Engineer: The target is an Imm1 family immunity protein from Prauserella: MVALDAWYDHDGPTRVTTAAELDAVLDTVAAMSGPTLVAFNAADDPASAGLLNVGLDAERGVGVVHHAGRGRGYFSLGEASNVDTMLYYYMGSDTEFPPQSEIPVADVRRAAHEYFVNGALPASVIRWQRDERSTV

The starting antibody Fv is: VH: QVQLVQSGAEVKKPGASVKVSCKASGYKLADYWLGWFRQAPGQGLEWIGDIHPFTRLRNYNEIFKGKATMTADTSTNTAYMELSSLRSEDTAVYYCSRQTEEGAFGYWGQGTLVTVSS VL: DIQMTQRPDSLSASVGDRVTMSCKSSQSLFSKRNKRNALTWYQQKPGQPPKLLIYWASTRESGVPDRFSGSGSGTDFTFTISSLQPEDIATYYCQNLLYYPRTFGQGTKVEIK

Here is the predicted structure of the unmutated complex.
Amino acid sequence: MVALDAWYDHDGPTRVTTAAELDAVLDTVAAMSGPTLVAFNAADDPASAGLLNVGLDAERGVGVVHHAGRGRGYFSLGEASNVDTMLYYYMGSDTEFPPQSEIPVADVRRAAHEYFVNGALPASVIRWQRDERSTV
Amino acid sequence: QVQLVQSGAEVKKPGASVKVSCKASGYKLADYWLGWFRQAPGQGLEWIGDIHPFTRLRNYNEIFKGKATMTADTSTNTAYMELSSLRSEDTAVYYCSRQTEEGAFGYWGQGTLVTVSS
Amino acid sequence: DIQMTQRPDSLSASVGDRVTMSCKSSQSLFSKRNKRNALTWYQQKPGQPPKLLIYWASTRESGVPDRFSGSGSGTDFTFTISSLQPEDIATYYCQNLLYYPRTFGQGTKVEIK
Repeated sequence: MVALDAWYDHDGPTRVTTAAELDAVLDTVAAMSGPTLVAFNAADDPASAGLLNVGLDAERGVGVVHHAGRGRGYFSLGEASNVDTMLYYYMGSDTEFPPQSEIPVADVRRAAHEYFVNGALPASVIRWQRDERSTV
Repeated sequence: QVQLVQSGAEVKKPGASVKVSCKASGYKLADYWLGWFRQAPGQGLEWIGDIHPFTRLRNYNEIFKGKATMTADTSTNTAYMELSSLRSEDTAVYYCSRQTEEGAFGYWGQGTLVTVSS
Repeated sequence: DIQMTQRPDSLSASVGDRVTMSCKSSQSLFSKRNKRNALTWYQQKPGQPPKLLIYWASTRESGVPDRFSGSGSGTDFTFTISSLQPEDIATYYCQNLLYYPRTFGQGTKVEIK
């Protein structure tokens, strides 16, 4: 497990050192109005694990995940039937998540916990598509 | 006292690339969305895209996808926008602008004139 | 893309006059999340970058004189200068901040008679 900083407002960060603290942050973001992101980084070495951006839409029971390492980023990949882009809010602006990026909220939360445990791109419960907009 | 200072004017030939810099002071570049805009001579404003340097989330205007590339170096508090395959229609003043906490573009660089001529 | 149409393209008025201009969007700019309209107004003088005046359709940015105001909702917005001053000669732009792309209106140029 790695200590994390969680960023979802301008008063942050919120330190995460336990699984219960991680769930409390996710619950706080899920309770916000509309689809909303929280960004996580490793607290002691922010570059070590890459950035995990976690989006939650409690009303629809879904969310999104984006991981940004030193190279190309990745978006979560859900079912092919979802062809819509979706907007998730972060720090004063919405951002678009690509078609098919939404996955069940349970999978979003499992991916966040895997990142917390391993300090790396969560790979065991999430399929990924490349973020074609990012460069080094 | 938020300031955004952009790199100087550029003259380029068609087919070349240009990289415009935007150095932030008075705040951490990583903490806010930064937009890029252009304004052709005598024309209105056009949004190119925006980037959040911390999250590395990016939004591009569809007409600039594959042409514009936004990056940031948080260690130098400097953002960059590179345009490739320049054409005469890309002649414009290019601006960077930081969003306020309310999402509007409240802080602007001085602009960078890019002239593309053969 | 959402279209932003400003009227008039230009206007001429005397110092002290009340000046109004409109901005019409092709889609509603009402944000369900924020319960406000994501419409912004900027002032731009020649050779200068834009300056933010109004956000959320009617909220003045800090330090902006109270003679500047915005109103409207949905697709129809109005920007007003209650008493035109010589330093208000500029082009005024509206911008959509709800949809991508973040489209501007074409501008309304304000001149003194």

Where do they meet?

Analyst: Mostly on the target's strands and adjoining loops. Numbering each chain sequentially, VH CDR-H2 lies against target Trp7, Leu51, Asn53 and Tyr90, while VL reaches target Ser33 to Thr36, Tyr89 and Asp94. Nothing here is measured in a lab; structures and outcomes alike are computed.

Engineer: What does lysine in place of VH Gln99 do?

Analyst: The mutant scores far above the start and becomes the parent. Glutamine only grazes target Gly92 and Ser93, whereas the longer lysine hydrogen-bonds to Ser93, and VL Arg102 gains a salt bridge to target Asp94. Better polar pairing may outweigh the contacts lost elsewhere.

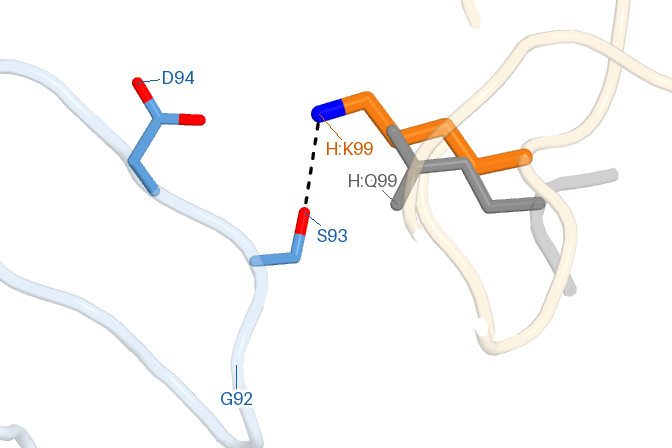
VH Gln99 (gray) and its lysine replacement (orange), with target Gly92, Ser93 and Asp94 (blue). Dashes in these pictures mark polar contacts in a single prediction; some don't hold up in repeat predictions, and the text doesn't count them.

Engineer: And valine in place of VH Thr55, with isoleucine in place of VH Glu101?

Analyst: Predicted affinity is higher, so both carry forward. Valine keeps threonine's backbone hydrogen bond to target Asn53 and its contact with Tyr90, and adds Leu51. Isoleucine rests against target His10, as glutamate does. A methyl plausibly suits Leu51 better than a hydroxyl, but neither mutation is isolated.

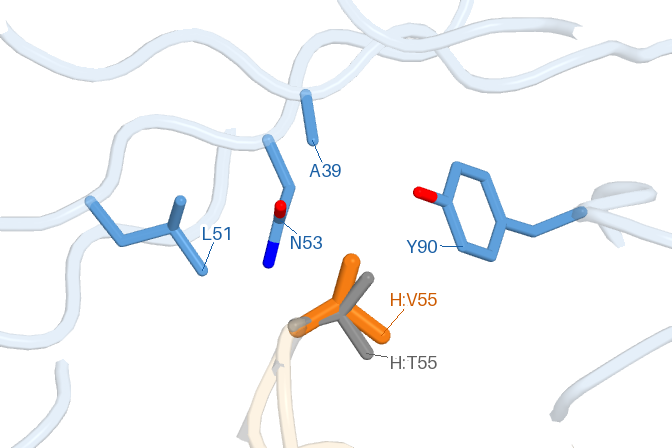
Valine in place of VH Thr55, with target Leu51, Asn53 and Tyr90.

Engineer: What about phenylalanine in place of VH Val55?

Analyst: It scores far below the parent, and the antibody cannot be placed reliably. The space valine fills between target Leu51, Asn53 and Tyr90 is probably too tight for a ring.

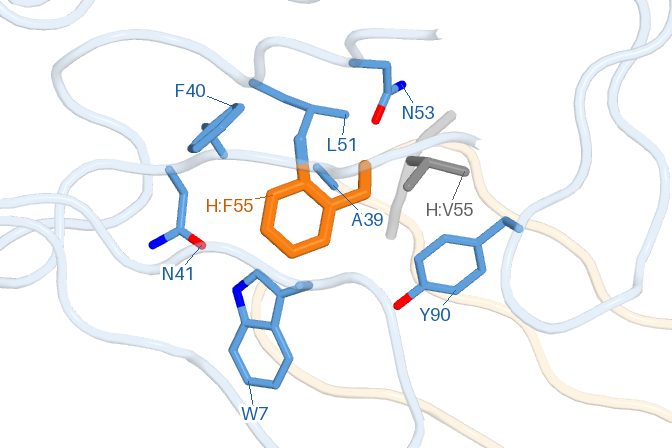
Phenylalanine in place of VH Val55, with target Trp7, Leu51, Asn53 and Tyr90.

Engineer: Glycine in place of VH Trp33?

Analyst: Predicted affinity is much lower. Tryptophan hydrogen-bonds to the backbone of target Tyr90 and covers Ser93 and Thr95; glycine makes no lasting contact. VH His52 also loses target Tyr90, which suggests the indole supports its neighbours too.

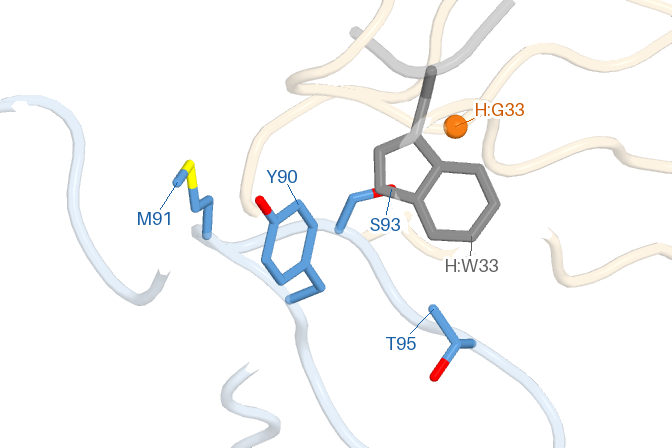
Glycine in place of VH Trp33, with target Tyr90, Ser93 and Thr95.

Engineer: How does leucine in place of VH Ile51 fare?

Analyst: It scores about level with the parent, which stays. Neither side chain touches the target consistently, so the swap likely leaves the interface undisturbed.

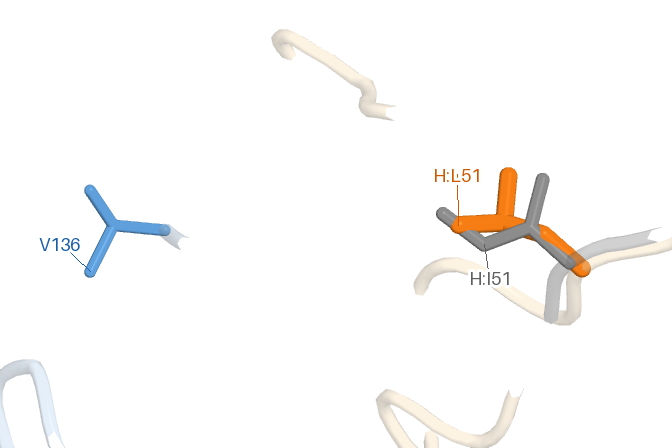
Leucine in place of VH Ile51, with target Val136.

Engineer: And histidine in place of VH Arg56?

Analyst: Predicted affinity is essentially unchanged, and arginine stays. Both touch target Ala68. Histidine gives up the hydrogen bond to the backbone of target Gly69 but picks up Leu51, perhaps an even trade.

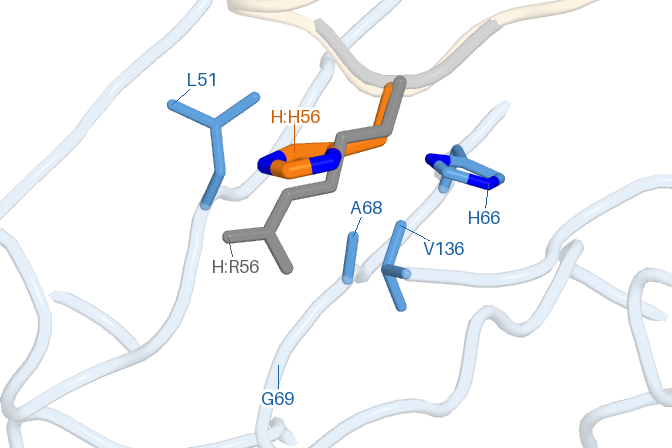
Histidine in place of VH Arg56, with target Leu51, Ala68 and Gly69.

Engineer: What of valine in place of both VH Phe54 and VH Ile101?

Analyst: That mutant scores far below the parent and yields no trustworthy complex. In the parent, phenylalanine lies against target Trp7 and Leu51, and isoleucine against His10. Losing the aromatic ring could be costly, though this pair alone cannot assign blame.

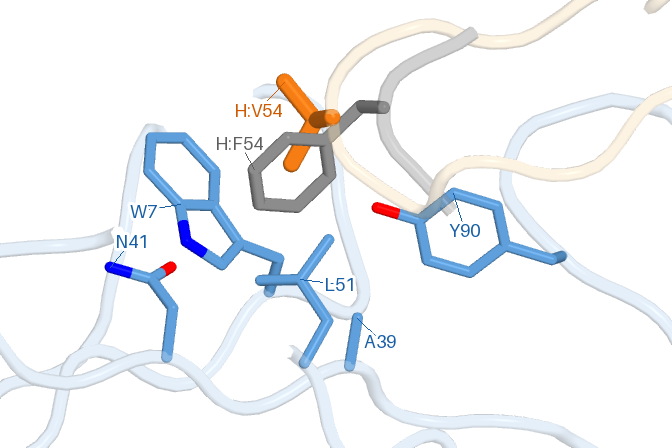
Valine in place of VH Phe54, with target Trp7 and Leu51.

Engineer: Threonine in place of VH Val55, with glycine in place of VH Arg56?

Analyst: Predicted affinity is far lower. Threonine retains target Asn53 and Tyr90 but loses Leu51. Glycine only brushes target His66 and Ala68, with no bond to Gly69. Thinner packing and a more flexible loop may both contribute.

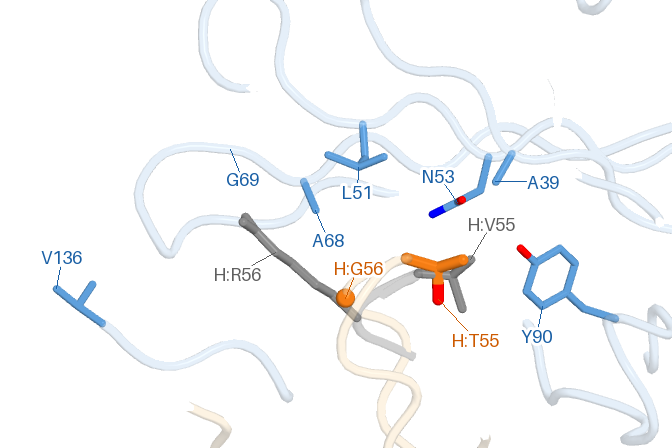
Threonine and glycine in place of VH Val55 and Arg56, with target Leu51, Asn53, Ala68 and Gly69.

Engineer: What happens with glycine in place of VL Arg33?

Analyst: It scores far below the parent, with no dependable binding arrangement. Arginine hydrogen-bonds to target Thr36 and the backbone of Ser33, Gly34 and Pro35, and leans on Tyr89. Its long reach and multiple donors seem to anchor that loop, and glycine offers neither.

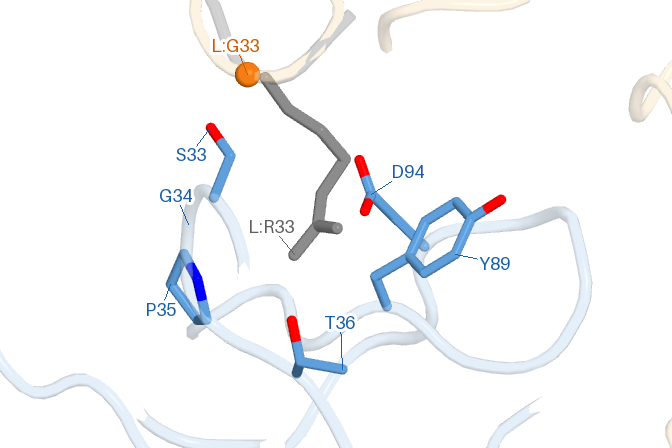
Glycine in place of VL Arg33, overlaid on the parent's pose, with target Ser33 to Thr36 and Tyr89.

Engineer: Tryptophan in place of VH His52, plus serine in place of VH Val55?

Analyst: The pair has much lower predicted affinity. Tryptophan keeps histidine's contact with target Tyr90 and adds Met91. Serine holds the backbone bond to target Asn53 but loses valine's packing. Either that loss or tryptophan's bulk could be responsible.

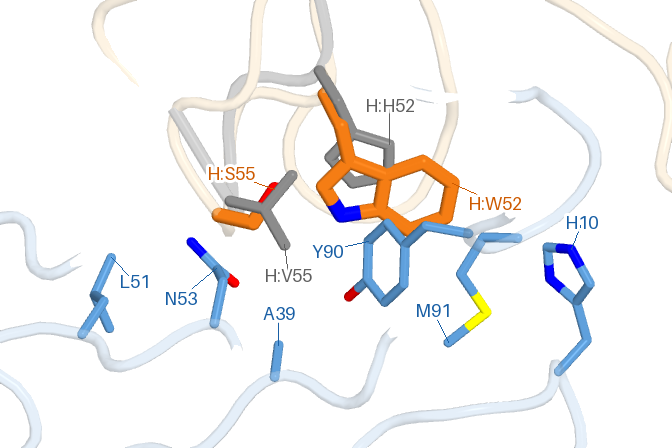
Tryptophan and serine in place of VH His52 and Val55, with target Leu51, Asn53, Tyr90 and Met91.

Engineer: How about valine in place of VH Phe54, with tyrosine in place of VL Arg33?

Analyst: This scores far below the parent, and its placement is too uncertain to read contacts. Presumably it disturbs packing on target Trp7 and Leu51, the bonds around target Pro35, or both.

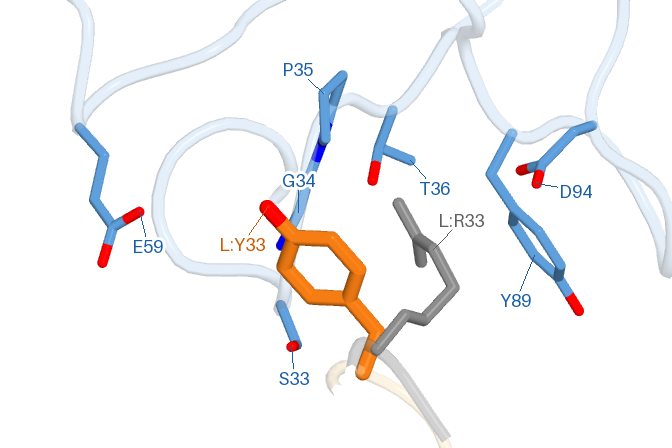
Tyrosine in place of VL Arg33, overlaid on the parent's pose, with target Ser33 to Thr36 and Tyr89.

Engineer: And leucine in place of VH Phe54?

Analyst: Predicted affinity is far lower. Leucine still meets target Trp7 but no longer Leu51, and other contacts shift. Hydrophobicity alone appears insufficient; a broad, flat ring may be needed to span both.

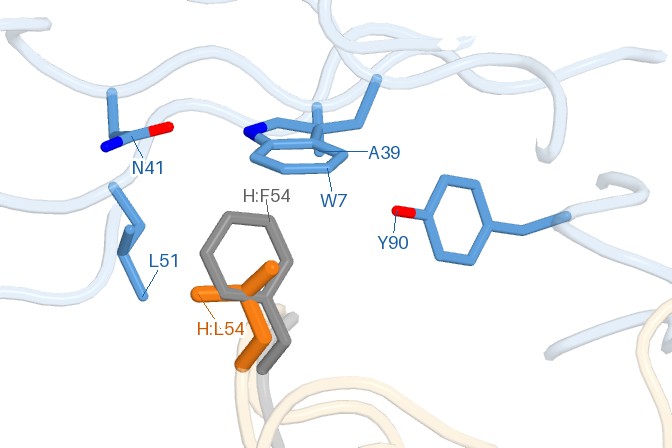
Leucine in place of VH Phe54, with target Trp7 and Leu51.

Engineer: Phenylalanine in place of both VL Asn34 and VL Tyr100?

Analyst: The mutant scores above the parent and replaces it. Asparagine has no stable contact, whereas VL Phe34 rests on target Tyr89. VL Phe100 keeps target Leu87 and Glu96, and trades tyrosine's hydrogen bond to the Asp94 backbone for packing against that residue. Added nonpolar contact may explain the gain, but the credit cannot be divided.

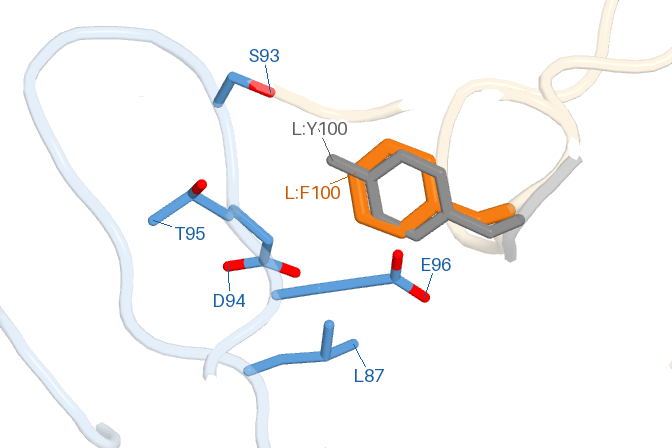
Phenylalanine in place of VL Tyr100, with target Leu87, Asp94 and Glu96.

Engineer: Valine in place of VH Ile101, by itself?

Analyst: Predicted affinity is about the same, so isoleucine stays. Both touch target His10. Although the parent differs, this points to losing VH Phe54 as the problem in the earlier double-valine mutant.

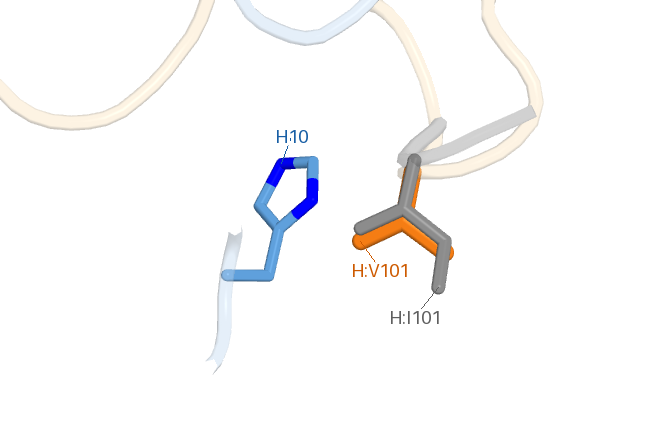
Valine in place of VH Ile101, with target His10.

Engineer: Which design comes out best overall?

Analyst: The one carrying VH Lys99, Val55 and Ile101 with VL Phe34 and Phe100. It scores far above the start, with a confidently predicted interface: VH: QVQLVQSGAEVKKPGASVKVSCKASGYKLADYWLGWFRQAPGQGLEWIGDIHPFVRLRNYNEIFKGKATMTADTSTNTAYMELSSLRSEDTAVYYCSRKTIEGAFGYWGQGTLVTVSS VL: DIQMTQRPDSLSASVGDRVTMSCKSSQSLFSKRFKRNALTWYQQKPGQPPKLLIYWASTRESGVPDRFSGSGSGTDFTFTISSLQPEDIATYYCQNLLYFPRTFGQGTKVEIK

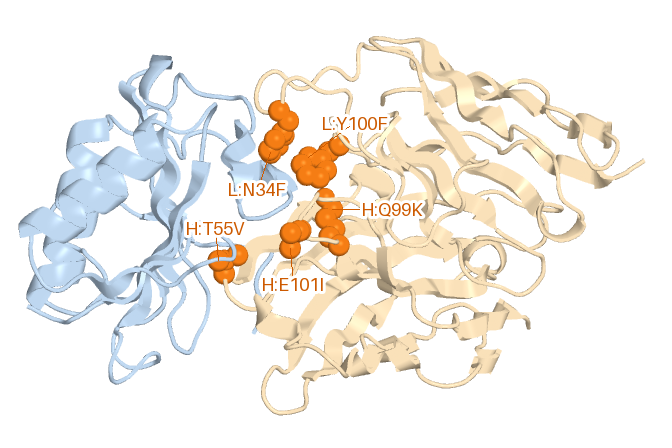
The final complex, with the target pale blue, the binder pale orange and side chains changed from the start as orange spheres.

Engineer: So what does this target want from a binder?

Analyst: The predictions favor closely fitted nonpolar packing around target Trp7, Leu51 and Tyr90: an aromatic ring at VH 54, a compact valine at VH 55 and tryptophan at VH 33. They also favor long hydrogen-bond donors, with VH Lys99 reaching target Ser93 and VL Arg33 holding the loop around target Pro35. Phenylalanines at VL 34 and 100 help as a pair.

There is latitude for leucine at VH 51, histidine at VH 56 and valine at VH 101. The predictions argue against glycine at VH 33 or VL 33, smaller aliphatic residues at VH 54 and a bulky ring at VH 55. They also disfavor a small polar VH 55 combined with glycine at VH 56 or tryptophan at VH 52.